Side-chain substitutions in a minibinder against a DUF370 protein

The surface covered on the target, a DUF370 domain-containing protein from Bacillaceae, is built around an exposed strand edge. Hydrophobic side chains from strands and neighboring helices flank this edge, and charged residues lie along the border. An 83-residue minibinder pairs its second strand with the edge and rests its second and fourth helices on the adjoining surface.

Target sequence: MYVHVGDDVMIRSSEIIAILDKQTILDSEGMQEMLQRRKSESVNISNGIFKSLVITPTRMYLSPIAIATLKKKALNGVPING

Starting binder sequence: SNFAYYDAEAFYRVPAPGGNVYVVTESGLRALREMVRRSPKISEEKKRELVRMINELIRKLREGRLTFEAYMEVYDRVLDALN

Backbone model:
Amino acid sequence: MYVHVGDDVMIRSSEIIAILDKQTILDSEGMQEMLQRRKSESVNISNGIFKSLVITPTRMYLSPIAIATLKKKALNGVPING
Amino acid sequence: SNFAYYDAEAFYRVPAPGGNVYVVTESGLRALREMVRRSPKISEEKKRELVRMINELIRKLREGRLTFEAYMEVYDRVLDALN
């Protein structure tokens, strides 16, 4: 299943490692330092204002879509058995 | 229920600084582990080390003990090794 993360970019939901909201990044110097060191592994698909960071094994995406929306999209169709 | 954690699609909330939202998936950690296993750029010894670290992340995630910093440290090391 694929999740739309912004623009025309689709990511396989099974490859999403982590999703962080923008405030988590702003509150973490370690995350800011990592993003600076790893600009070549990141893709900015926002128009200058991002709301979330989507992390996969190969790339990190700066997405204009809020984490709650991305999480709902990624969970659609997931079987949950108790 | 262990069945409710279908590994490929389960999402877990992980504590983040300031109480902010952070989501991690076991399926994504397993994808990272497979990328390490398949890489021609990483020695067999380094592969075993990185796989062990990712397995520890998965165990902590299942136990509800994974931290944002622990994940990012391992992810950063994997990216260094993949160069």

All structures and binding effects described here are computed predictions, not measurements. Each variant is built on the current lead, the best design up to that point, which at first is the starting binder.

With S27R, predicted binding comes out stronger than for the starting design. In the binder's second helix, serine lies against target S14 and hydrogen bonds to its backbone. Arginine keeps the contact without that bond. Binder G28 also loses its backbone bond to S14, while binder F11 gains contact with target I16. These changes do not readily explain the improvement. S27R is carried forward.

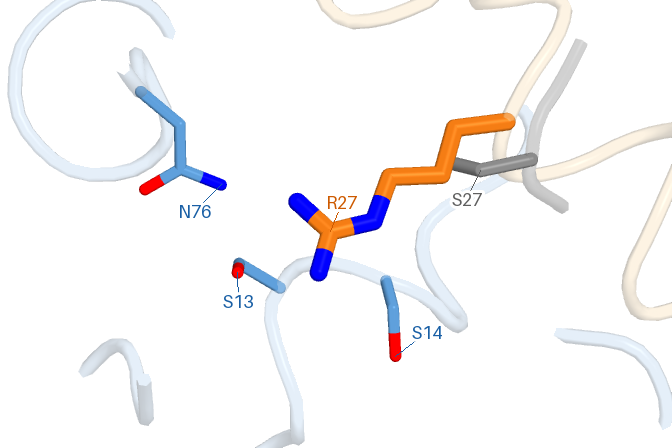
S27R near target S13, S14 and N76, with the old side chain in gray, the new one in orange and target residues in blue. In every panel, a dashed line is a polar contact in that particular model; only those that persist from model to model count as bonds in the text.

The L29I variant is predicted to be a worse binder. Leucine at this position of the second helix rests on target I17, which isoleucine scarcely reaches. The two side chains have the same volume, but isoleucine branches closer to the backbone, so the loss probably reflects shape. L29 stays.

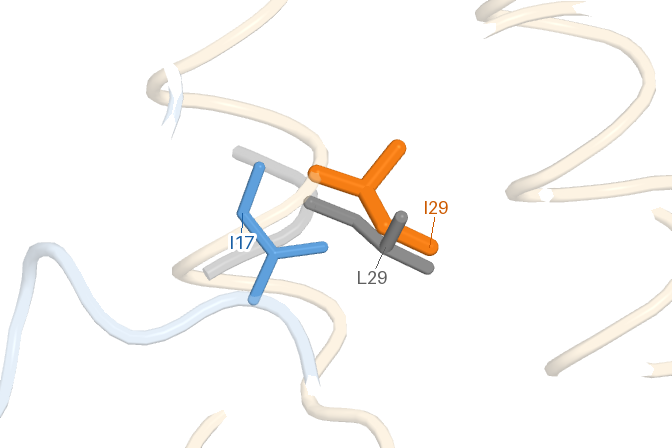
L29I beside target I17.

L32R/L79I in the binder, when compared with the current lead, produces far looser predicted binding. In the lead, L32 of the second helix covers target I17 and P57, and L79 of the fourth meets target R38. The variant cannot be placed reliably on the target, so its contacts are unknown. Burying a charge against nonpolar residues is a plausible cause, although the two effects cannot be separated. Neither substitution is kept.

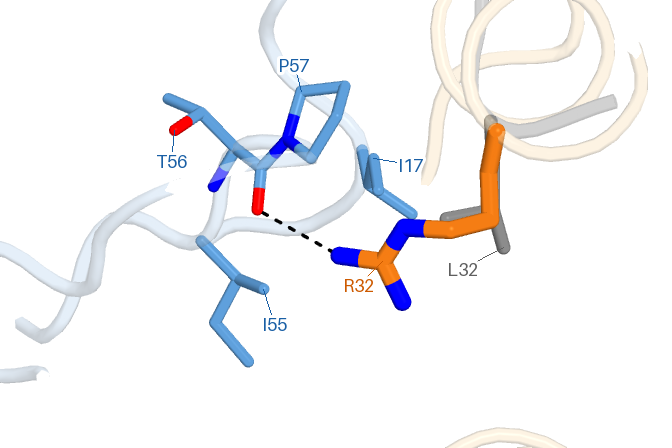
L32R with target I17, I55, T56 and P57.

Introduced into the binder, M35T gives a predicted affinity that is greatly improved. Methionine extends from the second helix to target P57 and T58. Threonine touches only P57, and binder L79 now reaches T58. The shorter side chain may let this target loop settle more comfortably against both helices. M35T joins S27R in the current lead.

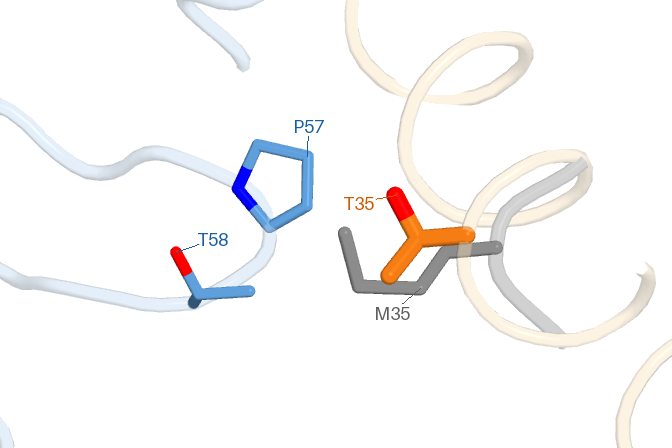
M35T beside target P57 and T58.

With V24D, computed binding comes out far weaker than for the current lead. Valine only grazes target I17 and A18, and the aspartate variant yields no dependable model of the complex. Position 24, however, lies between the binder residues that pair with the target backbone. Aspartate favors strands much less than valine and is costly to remove from water, so it may disrupt that pairing. V24 is retained.

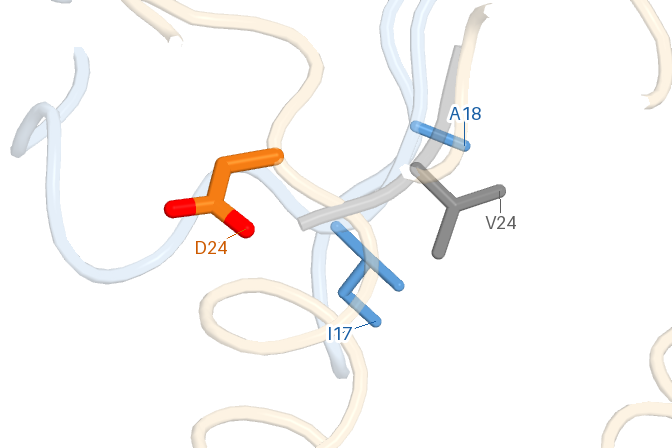
V24D, with the variant laid onto the earlier design's pose, near target I17 and A18.

F68I/Y75E is expected to make a much worse binder. Both positions belong to the fourth helix. In the lead, F68 contacts target L20 and M31, while Y75 sits among target I17, M34, I55, P57 and M60 and hydrogen bonds to the backbone of T56. How the variant would dock is uncertain. Glutamate seems poorly suited to such a hydrophobic hollow, but the lost phenylalanine ring may also matter. The pair is rejected.

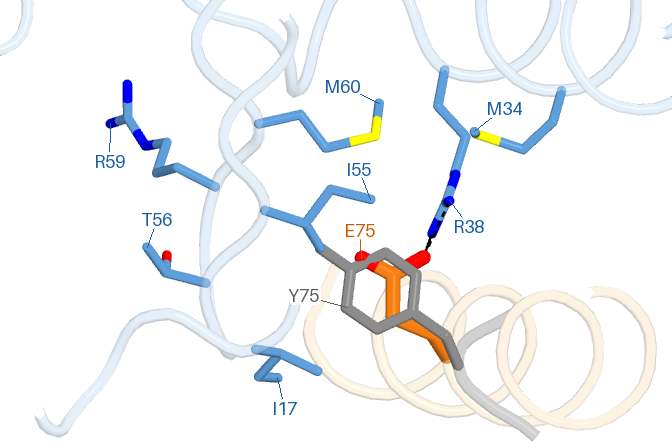
Y75E among target I17, M34, I55, T56 and M60.

Compared with the current lead, Y22R produces much looser modelled binding. Tyrosine in the binder's second strand lies across target A18 and L20. Arginine keeps L20, gives up A18, and both touches and hydrogen bonds to target T24. The new bond apparently cannot repay the cost of putting a charged group over a nonpolar patch. The lead is unchanged.

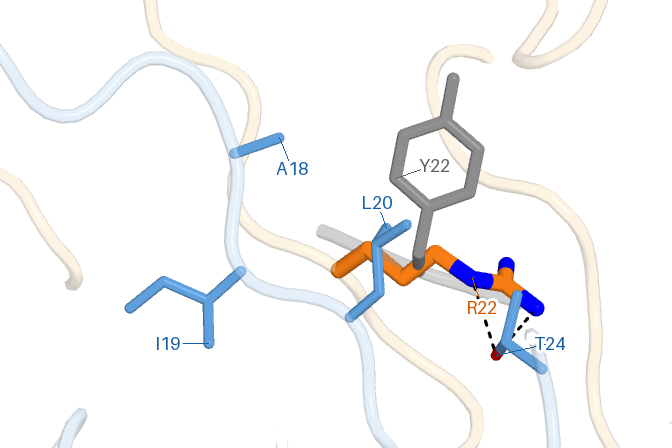
Y22R with target A18, I19, L20 and T24.

Introduced together, A31R/L79I gives a predicted affinity that is severely compromised. Alanine in the second helix touches target E15, whereas arginine forms a salt bridge with it and a hydrogen bond to target S14. At position 79, isoleucine keeps target R38 but loses T58. Binder Y75 also loses target P57, while binder Y71 gains target A18. Poorer packing may outweigh the new polar bonds, but L79I has not been tested alone, and either substitution could be responsible. Both are discarded.

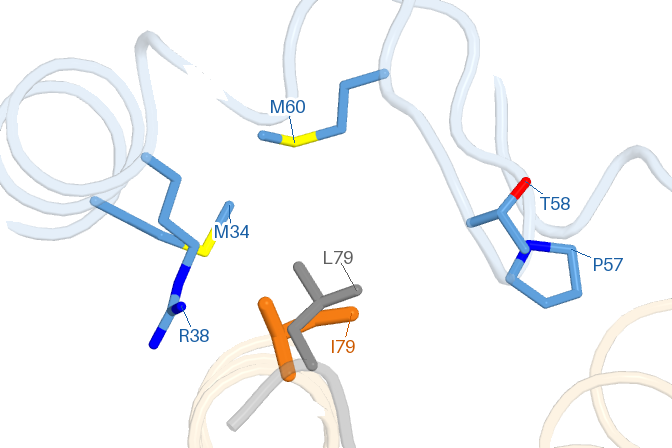
L79I near target M34, R38, P57, T58 and M60.

With T25I, binding is predicted to be far weaker than for the current lead. This residue of the second strand keeps its backbone bond with target I17, and isoleucine adds contacts with target I16 and L75. Elsewhere, binder F11 loses target I19 and A74, binder M72 loses target M34, and binder R13 approaches the similarly charged target K71. The larger side chain probably gains its local contacts by disturbing the wider fit. T25 stays.

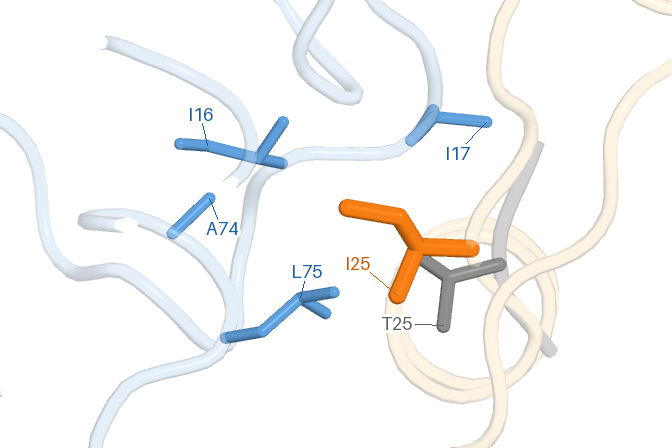
T25I with target I16, I17, A74 and L75.

L79W on its own is predicted to make a much poorer binder. Tryptophan retains the leucine's contacts with target R38 and T58 and adds E41 and R59. Meanwhile, binder Y71 loses target I55, and binder Y75 loses target P57 and M60. This suggests that the bulky ring pushes its neighbors on the fourth helix away from the hydrophobic surface. The lead keeps L79.

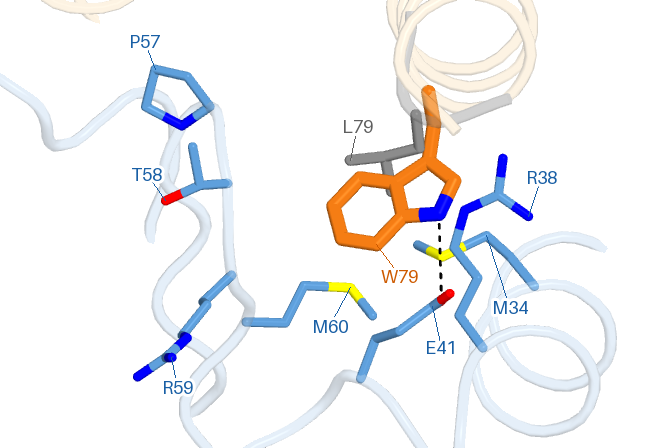
L79W among target R38, E41, P57, T58, R59 and M60.

Y71L in the binder, when compared with the current lead, produces far tighter predicted binding. Tyrosine in the fourth helix presses against target I17 and I55, whereas leucine only brushes I17 and A18. The gains appear elsewhere: binder P17 meets target D27, and binder V21 forms a backbone hydrogen bond with target D21 and contacts I67. Removing bulk may allow the paired strands to close over a greater length. Y71L is carried forward.

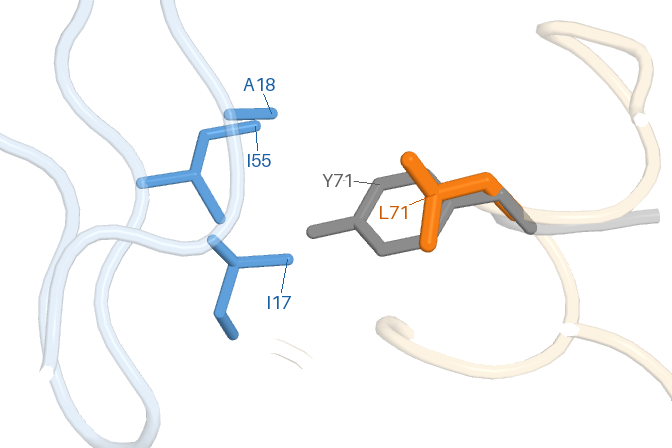
Y71L beside target I17, A18 and I55.

Introduced into the binder, L82I leaves the computed affinity essentially conserved. Near the end of the fourth helix, leucine and isoleucine both make only glancing contact with target P57 and T58, so branching presumably matters little here. The lead retains L82.

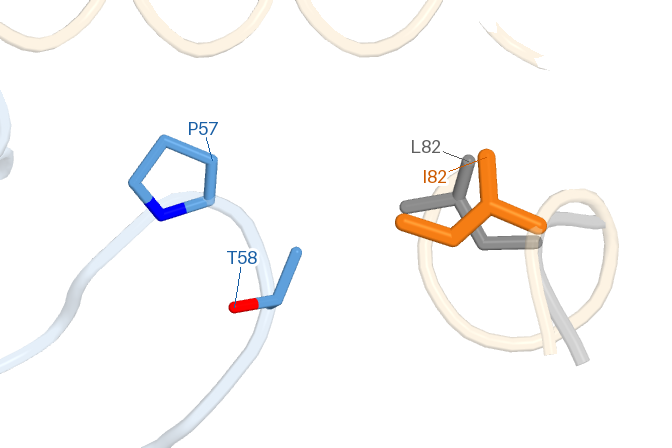
L82I near target P57 and T58.

With N20H, predicted binding comes out about equal to that of the current lead. From the second strand, both side chains touch target Q23 and T24 and hydrogen bond to D27. Histidine also leans against D27, but binder V21 loses its backbone bond to target D21 and its contact with I67. The gain and losses may offset one another. N20 remains.

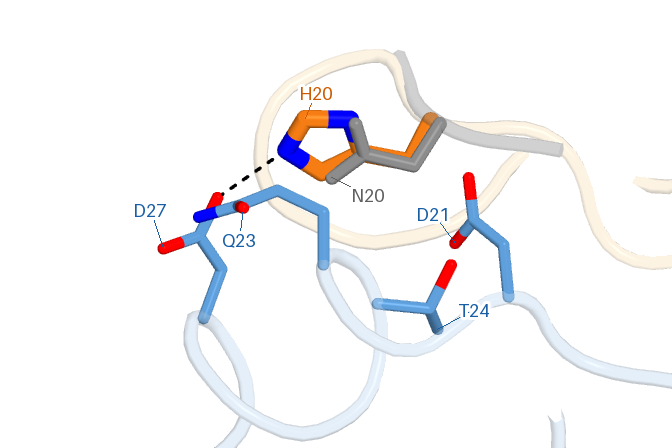
N20H with target D21, Q23, T24 and D27.

Y75M/L79W is expected to be a roughly neutral change. Methionine keeps target I17 and I55 but gives up the tyrosine's contacts with M34, P57 and M60 and its bond to T56. Tryptophan keeps target R38, leaves the leucine's partners E41 and T58, and reaches I55, P57 and M60, hydrogen bonding to the P57 backbone. Since L79W was harmful beside tyrosine in an earlier lead, the ring probably needs the room that methionine frees, though Y71L may also help. The pair is not adopted.

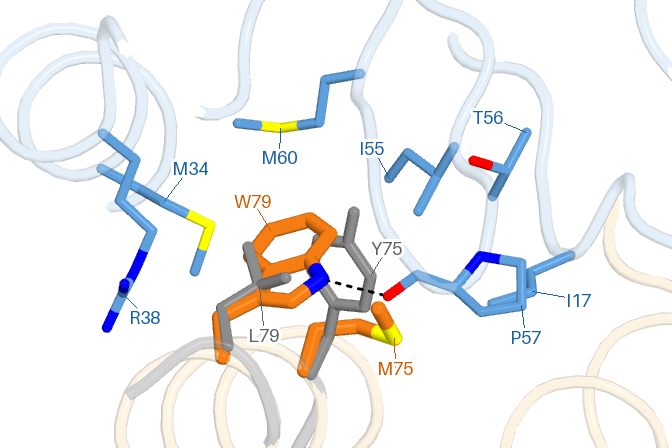
Y75M/L79W among target I17, M34, R38, I55, T56, P57 and M60.

Compared with the current lead, Y22I/V23L produces tighter modelled binding. In the second strand, isoleucine keeps target L20 and exchanges A18 for T24. Arginine made the same exchange, which suggests that the loss of A18 was not its main problem. Leucine preserves the backbone bond to target I19 and the contact with K71, while its packing shifts from I19 to I67. Binder T25 gains a bond to the backbone of target I16, binder P17 moves from target D27 to S28, and binder V21 loses bonds to target D21 and T24. Neither substitution can be credited alone, and both enter the lead.

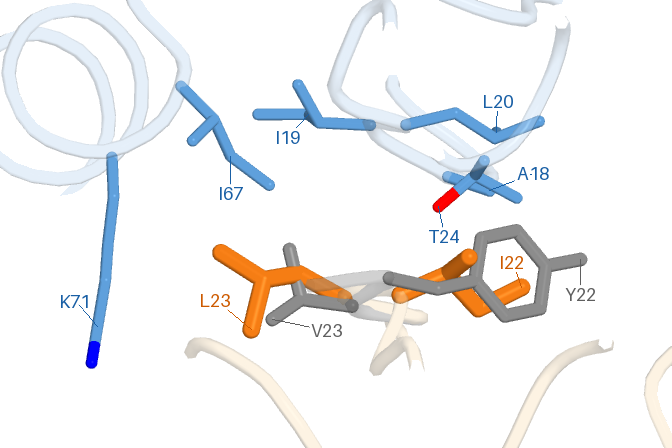
Y22I/V23L with target A18, I19, L20, T24, I67 and K71.

Introduced into the binder, R27T gives a predicted affinity that is about the same. Both residues rest against target S14, and binder N83 loses a contact with target E41. Because threonine serves about as well as arginine, the earlier gain over serine is unlikely to depend on positive charge. R27 stays.

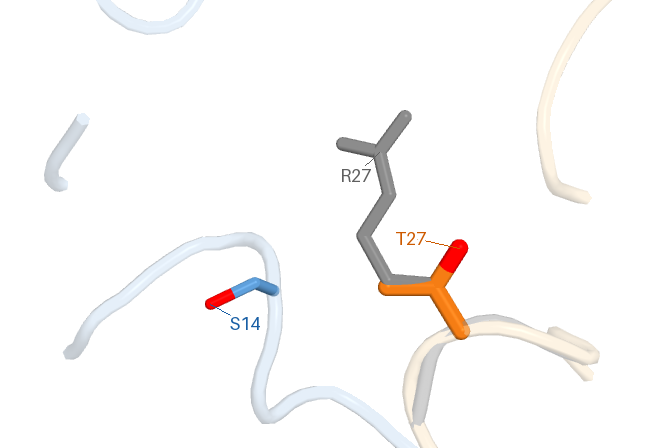
R27T beside target S14.

With L32I, computed binding comes out about level with the current lead. Isoleucine preserves the leucine's contacts with target I17 and P57, although binder N83 again slips away from target E41. Unlike position 29, this site appears to accept either branching pattern. L32 is retained.

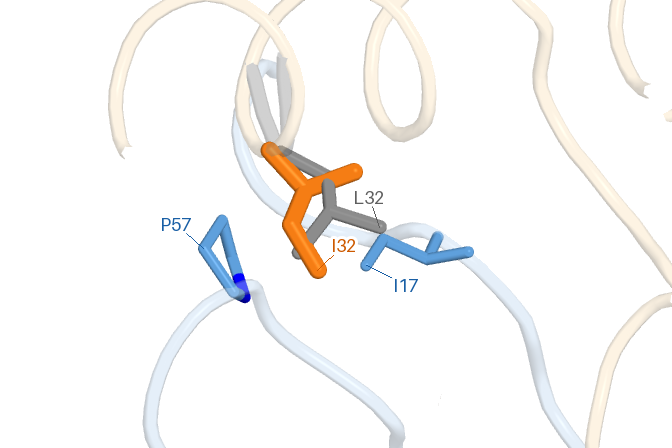
L32I beside target I17 and P57.

The best design overall carries Y22I/V23L/S27R/M35T/Y71L and is predicted to bind far more strongly than the starting binder.

Its sequence is: SNFAYYDAEAFYRVPAPGGNVILVTERGLRALRETVRRSPKISEEKKRELVRMINELIRKLREGRLTFEALMEVYDRVLDALN

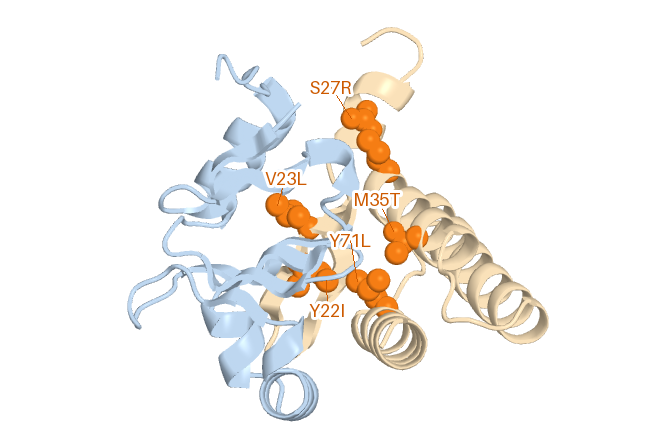
The whole final complex, with the target in pale blue, the binder in pale orange and side chains that differ from the start as orange spheres.

Against this target, the predictions favor a binder strand whose positions 23 and 25 pair with the backbone of target I19 and I17. Isoleucine at 22 together with leucine at 23 suits the flanking surface, with valine at 24 and threonine preferred to isoleucine at 25. Asparagine or histidine at 20 supplies a hydrogen bond to target D27. In the second helix, the favored residues are leucine at 29 and leucine or isoleucine at 32 over target I17, a compact threonine at 35 beside target P57, and arginine or threonine at 27.

In the fourth helix, the predictions favor filling the hollow around target I55 and M60, with either Y75 and L79 or M75 and W79, and using leucine in place of tyrosine at 71. The best design also keeps F68 against target L20 and M31, and salt bridges from D76 to target R37 and R38 and from D80 to R38, though no variant isolates their value. The changes to avoid are charge at 22 or 24, probably also at 32 or 75, and added bulk that wins local contacts while displacing neighbors from the target.